Changing a nanobody's interface with a VOC family protein

The target was a VOC family protein from Synechococcaceae: MTLGLVSIATPDLSRLQAFYQELLGTGPVAVIPEIYVEFQLSGLRLGLYRSHHPDFVAQPGAISICLQVKSLQAFLQNPSLQGLHLSPERHAEHGKEVDCCDPDGNRIVIHEPSPQFWSWLQHAGEC

The starting binder was this nanobody, numbered sequentially along its chain: QVQLVETGGGSVQAGDSLTLSCAASERNSRIYLVGWYRQVPGKEREPVAALHLLIDLANYADSVEGRFTISRDNAKNTMYLRMSSLKPEDTAVYYCAAFEQLTIDTVKQYWGQGTQVTVSS

Predicted starting complex, target first:
Amino acid sequence: MTLGLVSIATPDLSRLQAFYQELLGTGPVAVIPEIYVEFQLSGLRLGLYRSHHPDFVAQPGAISICLQVKSLQAFLQNPSLQGLHLSPERHAEHGKEVDCCDPDGNRIVIHEPSPQFWSWLQHAGEC
Amino acid sequence: QVQLVETGGGSVQAGDSLTLSCAASERNSRIYLVGWYRQVPGKEREPVAALHLLIDLANYADSVEGRFTISRDNAKNTMYLRMSSLKPEDTAVYYCAAFEQLTIDTVKQYWGQGTQVTVSS
Repeated sequence: MTLGLVSIATPDLSRLQAFYQELLGTGPVAVIPEIYVEFQLSGLRLGLYRSHHPDFVAQPGAISICLQVKSLQAFLQNPSLQGLHLSPERHAEHGKEVDCCDPDGNRIVIHEPSPQFWSWLQHAGEC
Repeated sequence: QVQLVETGGGSVQAGDSLTLSCAASERNSRIYLVGWYRQVPGKEREPVAALHLLIDLANYADSVEGRFTISRDNAKNTMYLRMSSLKPEDTAVYYCAAFEQLTIDTVKQYWGQGTQVTVSS
């Protein structure tokens, strides 16, 4: 089993933290204010940090994150998300999705897998 | 239960250097994030530095960037804050903190008791 931690450098940690707290509907599991914040997703830790170190310079827009949710409609009914600029909904055999950007310009895809794909994901580690 | 004990505080003159130490009572391989905070009486405790032990990432508050260095000696189970070019506004009680991964979903934070740093002009 491989577990993951993704760390994203940001020029404005307070702003990015507020965005992900609203998007994910939960608070961070670790906070050092203005320095480092960490969220726990169901299979991935997401770290946010501000850094002046040349090896860890923020590169806004360099990443794309796909969040797979049980229901796109239920996820988007969160009132904290009313201000998001969302793309038109896209449909495919794998499911349906919308995208938006975080305040740093990183693309976020919110994906509802098809029921068949979701069932497959639930069994992927068992066979 | 991890207990954190800070040492190395004291009174110094502006421009001096001082190194704080934070010793953990026992080795704990699940501690992955450590930090230093400071508190001036009447104000909220503020962070100064953090070290993420898994990715070796050190970060600092703007007010101390370039002057303070956070580090760890794994053999001694001890964390450090090296403070140089100290200013009167660095006067505070300094606290170390550690974050332990208890379960895949749960992180627990520990605090030290604090050590006083006083910088005279």

All complexes were modelled, so both structures and binding outcomes are predictions rather than measurements.

In the first mutant, Y32→L and F99→E made the binder's predicted binding far worse. Binder Y32 in CDR1 had hydrogen-bonded to target E38, while F99 in CDR3 had rested against target A30 and I32. The mutant could not be placed reliably. A charge beside those nonpolar residues was plausibly costly, though neither change was tested alone.

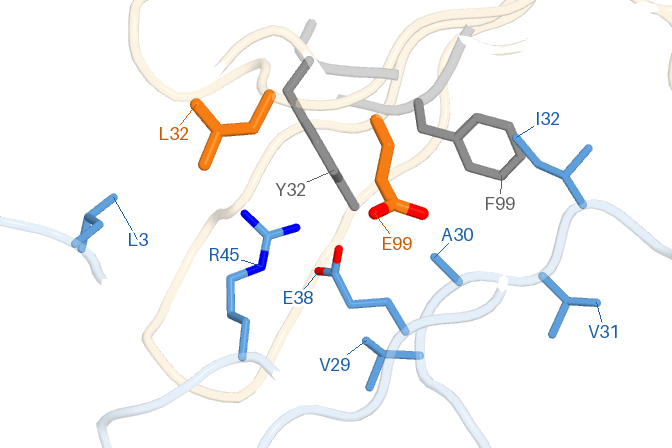
Y32→L and F99→E near target A30, I32 and E38, with old side chains gray, new ones orange and target residues blue. Throughout, dashed lines are the polar contacts of just the one model drawn; only those that persist from model to model count as bonds in the text.

Relative to the parent sequence, still the starting design, I55→R gave a far poorer predicted binder. This CDR2 isoleucine had only grazed target S7 and F56, too little contact to explain the loss. No dependable complex emerged, perhaps because a long, charged arginine was hard to accommodate.

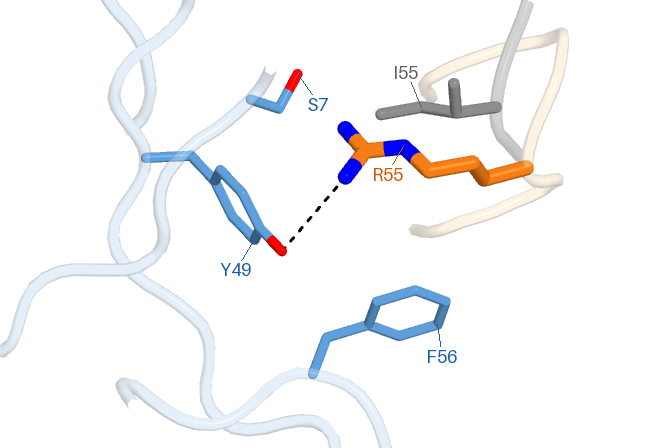
I55→R near target S7, Y49 and F56.

With D105→G and Q109→K swapped into CDR3, the binder ended up stronger in the prediction. D105 had brushed target V29 and Q40, whereas glycine hydrogen-bonded to Q40 through its backbone, possibly helped by its flexibility. K109 gained slight contact with target V31, and binder Q101 lost its hydrogen bond to target R45. Both changes entered the parent sequence.

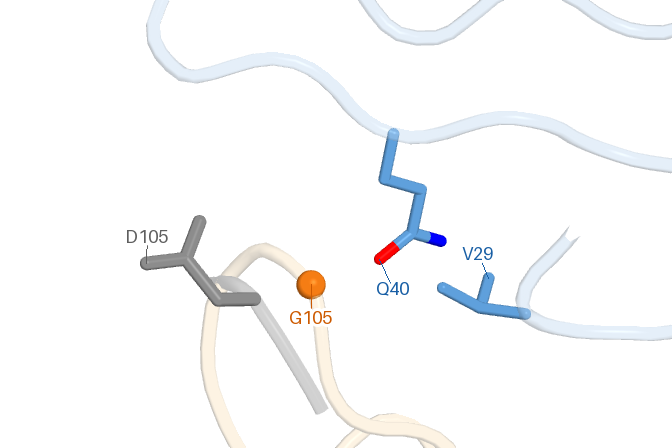
D105→G beside target V29 and Q40.

When the binder underwent A50→F and N59→V in CDR2, its complex was predicted to form about as readily. F50 kept alanine's contact with target I32 and added I35. V59 settled against target I35 and Y49, which asparagine had only skimmed, and binder E65 gained a hydrogen bond to target H52. These added contacts brought no evident benefit, and neither change was kept.

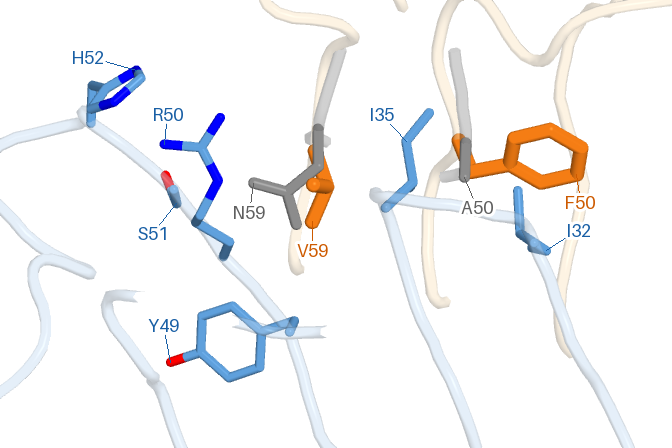
A50→F and N59→V near target I32, I35 and Y49.

L54→I and T106→R left predicted binding about the same. In CDR2, position 54 lost a faint contact with target R45, while in CDR3, arginine touched target Q40 as lightly as threonine had. Both positions seemed peripheral, and the parent sequence stayed unchanged.

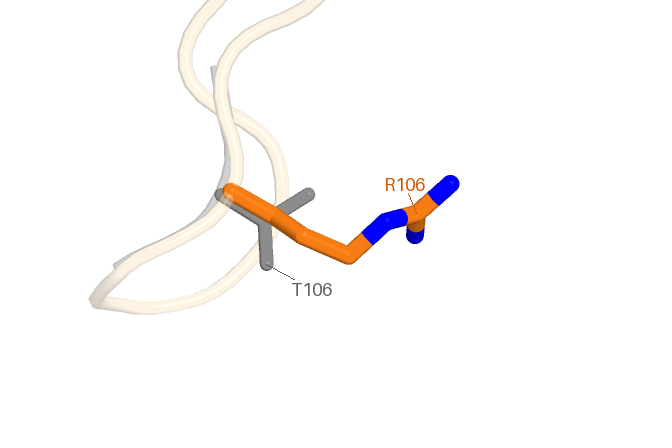
T106→R, with no target residue close enough to be drawn.

Compared with the parent sequence, L33→N and A50→V made a far poorer binder in the model. L33 in CDR1 had lain against target I32 and Y36, and A50 against the same I32. The mutant had no trustworthy placement. Polar asparagine may have suited this hydrophobic patch badly, although valine could also have contributed.

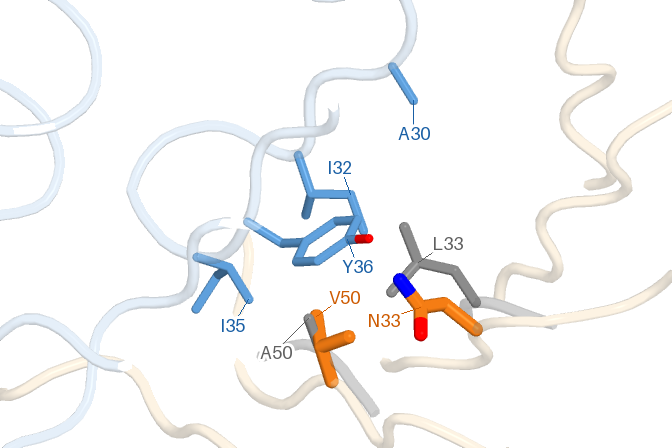
L33→N and A50→V near target I32, I35 and Y36.

Swapping in L57→Q and F99→V left a much weaker predicted binder. L57 in CDR2 had leaned on the rings of target Y49 and F56, and F99 had covered target A30 and I32. No convincing arrangement was found. Added polarity at one patch, lost bulk at the other, or both could have been responsible.

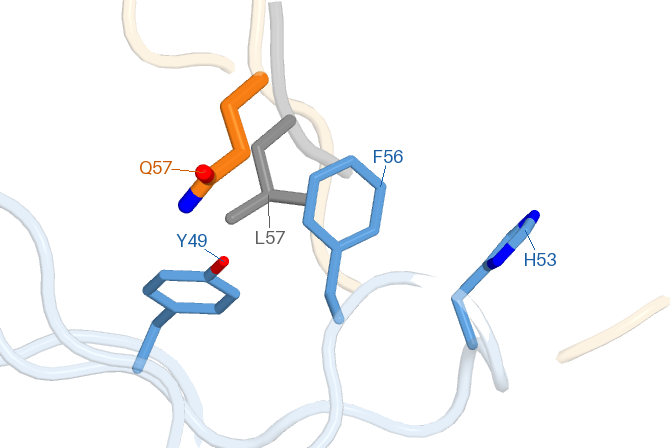
L57→Q near target Y49, H53 and F56.

After G105→D, the complex was expected to form less readily. The restored aspartate lay against target Q40 but lacked glycine's backbone hydrogen bond, and binder Q101 switched its hydrogen bond from target Q40 to R45. Because binder K109 remained, this reversal showed that glycine itself helped the prediction.

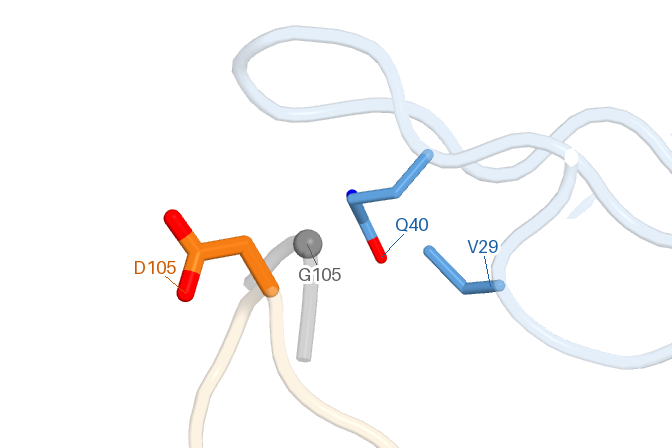
G105→D beside target V29 and Q40.

G105→K made the binder's modelled binding worse. Lysine made only glancing contact with target V29, Q40 and S42, and the backbone hydrogen bond disappeared. Since both charges fared worse than glycine, the loop probably benefited from glycine's small size or backbone freedom.

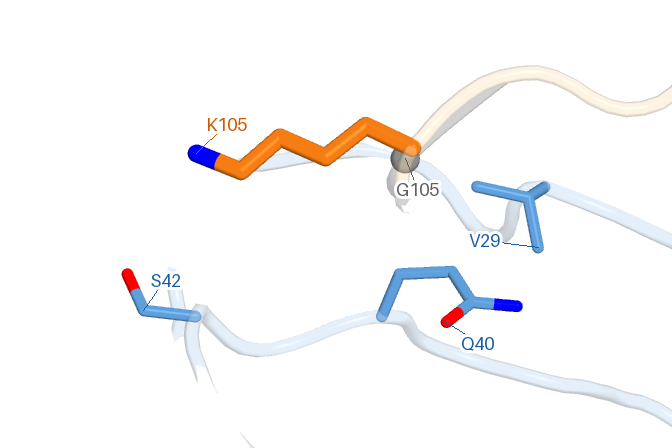
G105→K beside target V29, Q40 and S42.

Against the parent sequence, N59→R and V107→I produced a far poorer predicted binder. N59 had sat loosely by target I35 and the stretch from Y49 to H52, while V107 in CDR3 had rested on target V29. The mutant's position was uncertain. Arginine might have been crowded or repelled by target R50, but the larger isoleucine could not be cleared of blame.

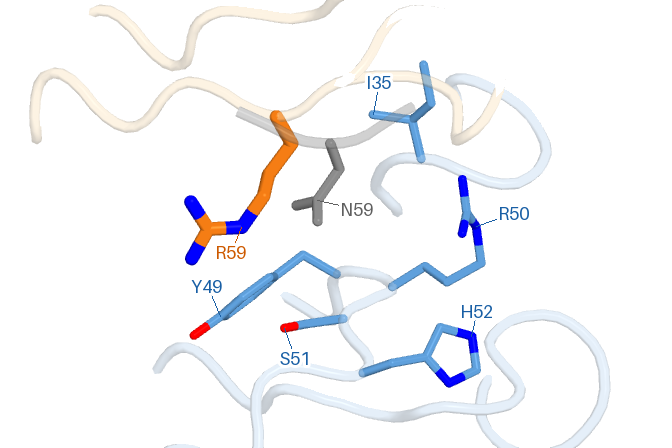
N59→R near target I35, Y49 and R50.

L33→F and G105→E made computed binding far worse. The leucine that had fitted against target I32 and Y36 was gone, as was the glycine bonded to target Q40, and no reliable complex remained. Charged residues had already fared poorly at binder position 105, so the effect of a ring at 33 stayed unresolved.

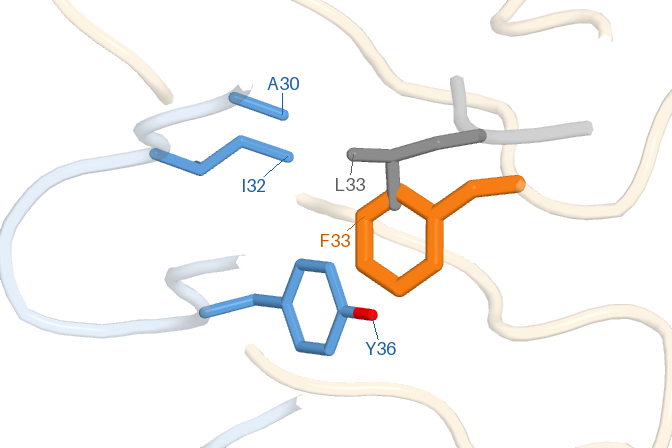
L33→F near target A30, I32 and Y36.

With D56→N and G105→D, the complex was predicted to form less readily. Position 56 in CDR2 had no lasting target contact in either form. D105 again gave up the backbone bond to target Q40, while binder Q101 regained its bond to target R45. The result resembled G105→D alone, suggesting that the change at 56 mattered little.

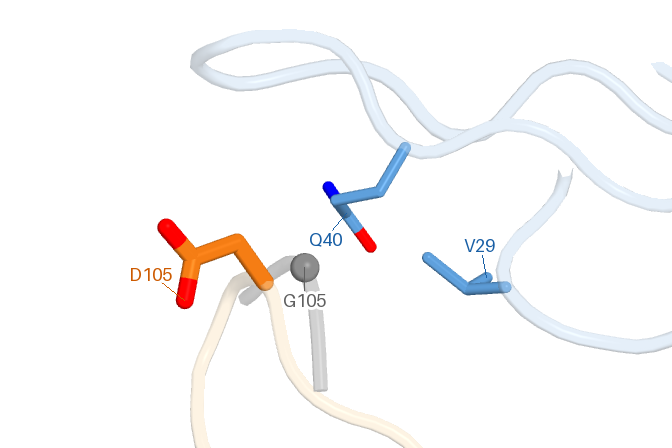
G105→D near target V29 and Q40.

H52→M in the binder's CDR2 worsened predicted binding. Histidine had both pressed against target Y36 and hydrogen-bonded to it. Methionine met target Y36 and Y49 without that bond. Binder L57 also gained contact with target H53, and binder N59 with target I35, but extra packing apparently could not replace the polar interaction.

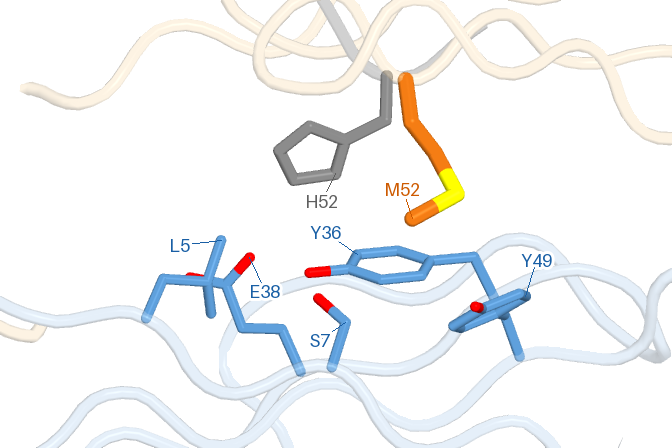
Binder H52→M near target Y36, E38 and Y49.

Relative to the parent sequence, L54→P and L57→P gave a poorer modelled binder. P54 lost leucine's slight touch on target R45, and P57 kept target F56 but lost Y49. Binder H52 and I55 both gained contact with target L5. The lost aromatic contact, or proline's constraint on the CDR2 backbone, may have outweighed those gains.

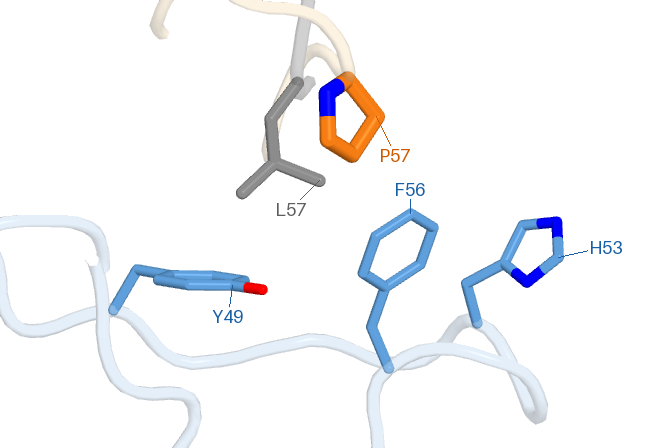
L57→P near target Y49, H53 and F56.

With N59→L swapped in, the binder ended up with stronger predicted binding. Where asparagine had made only light contacts, leucine nestled against target I35, Y36, Y49 and S51, probably filling this largely hydrophobic patch better. Elsewhere, binder A50 lost contact with target I32, binder I104 met target Q40, and binder Q101 moved its hydrogen bond from target Q40 to R45. This mutant became the parent sequence.

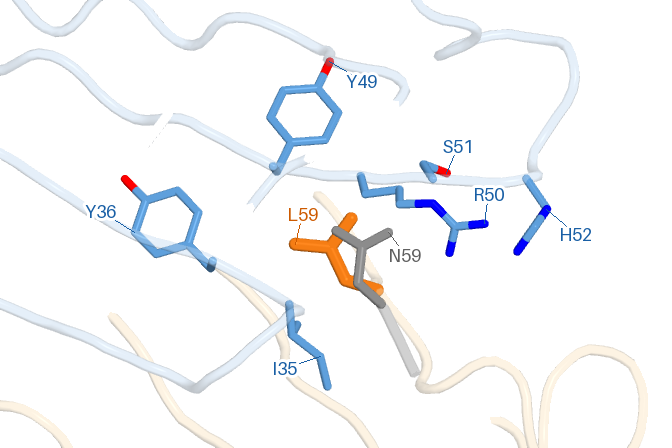
N59→L among target I35, Y36, Y49 and S51.

When the binder underwent H52→R and G105→M, its complex was expected to form far less readily. Arginine stayed against target Y36 but hydrogen-bonded to target S7 instead. G105, which in this parent only skimmed target V29 and Q40, gave way to a methionine resting on target S42. Binder I55 gained contact with target F56, while binder I104 lost target Q40. Earlier single changes at both positions had hurt, so each may have contributed.

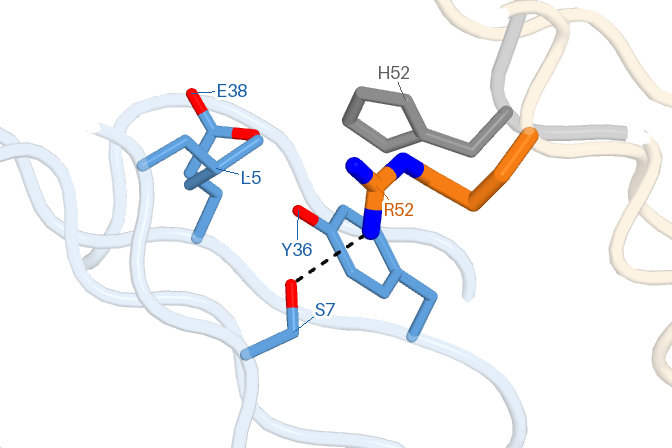
Binder H52→R near target S7, Y36 and E38.

Y32→F and F99→W made the binder's predicted binding better. Lacking tyrosine's hydroxyl, F32 lost the hydrogen bond to target E38 and only brushed E38 and Q40, but binder H52 now bonded to that glutamate. W99 kept the contacts with target A30 and I32, perhaps covering them more fully with its larger ring system. Binder Q101 returned from target R45 to Q40, and binder I104 left Q40. Neither change could be credited alone, and both were kept.

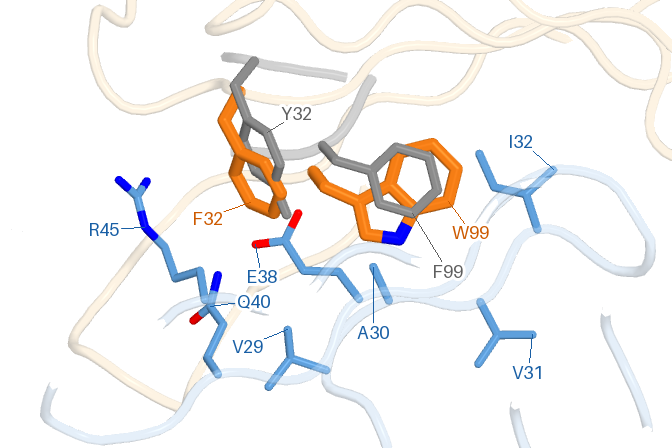
Y32→F and F99→W near target A30, I32, E38 and Q40.

The best design overall carried Y32→F, N59→L, F99→W, D105→G and Q109→K. It was predicted to bind far better than the start, with moderate confidence in its modelled interface. Its sequence was: QVQLVETGGGSVQAGDSLTLSCAASERNSRIFLVGWYRQVPGKEREPVAALHLLIDLALYADSVEGRFTISRDNAKNTMYLRMSSLKPEDTAVYYCAAWEQLTIGTVKKYWGQGTQVTVSS

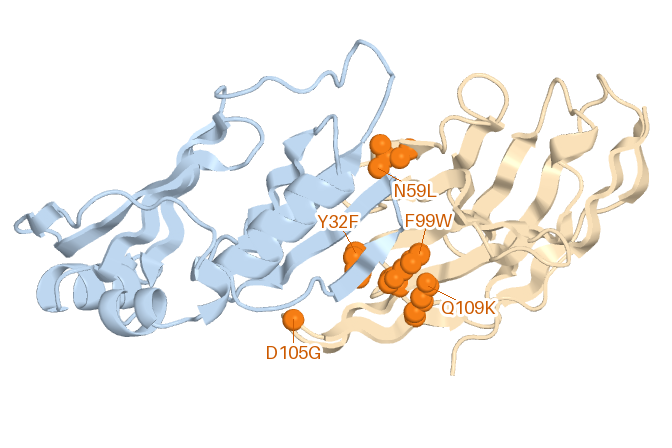
The whole final complex, with the target pale blue, the binder pale orange and side chains that differ from the start as orange spheres.

The predictions favored hydrophobic cover over the target's strands and nearby loops. Binder L33 lay on target I32 and Y36, W99 on A30 and I32, L57 on Y49 and F56, and L59 on I35, Y36 and Y49. Binder V107 on target V29, and framework P47 on target I32, P33 and I35, extended that cover. Leucine at 59 had the clearest individual support.

They also favored specific polar contacts: histidine at binder 52 for target Y36 and E38, and glycine at binder 105, whose backbone joined binder Q101 in bonding to target Q40. Binder D62 formed a salt bridge with target R50 and a hydrogen bond to target H52, although neither D62 nor Q101 was varied.

The predictions argued against arginine at binder 55, charged residues at 105, and methionine in place of binder H52. Less certainly, because the changes came in pairs, they disfavored prolines in CDR2, arginine at 52 or 59, and polar or charged replacements for the hydrophobic side chains at 33, 57 and 99.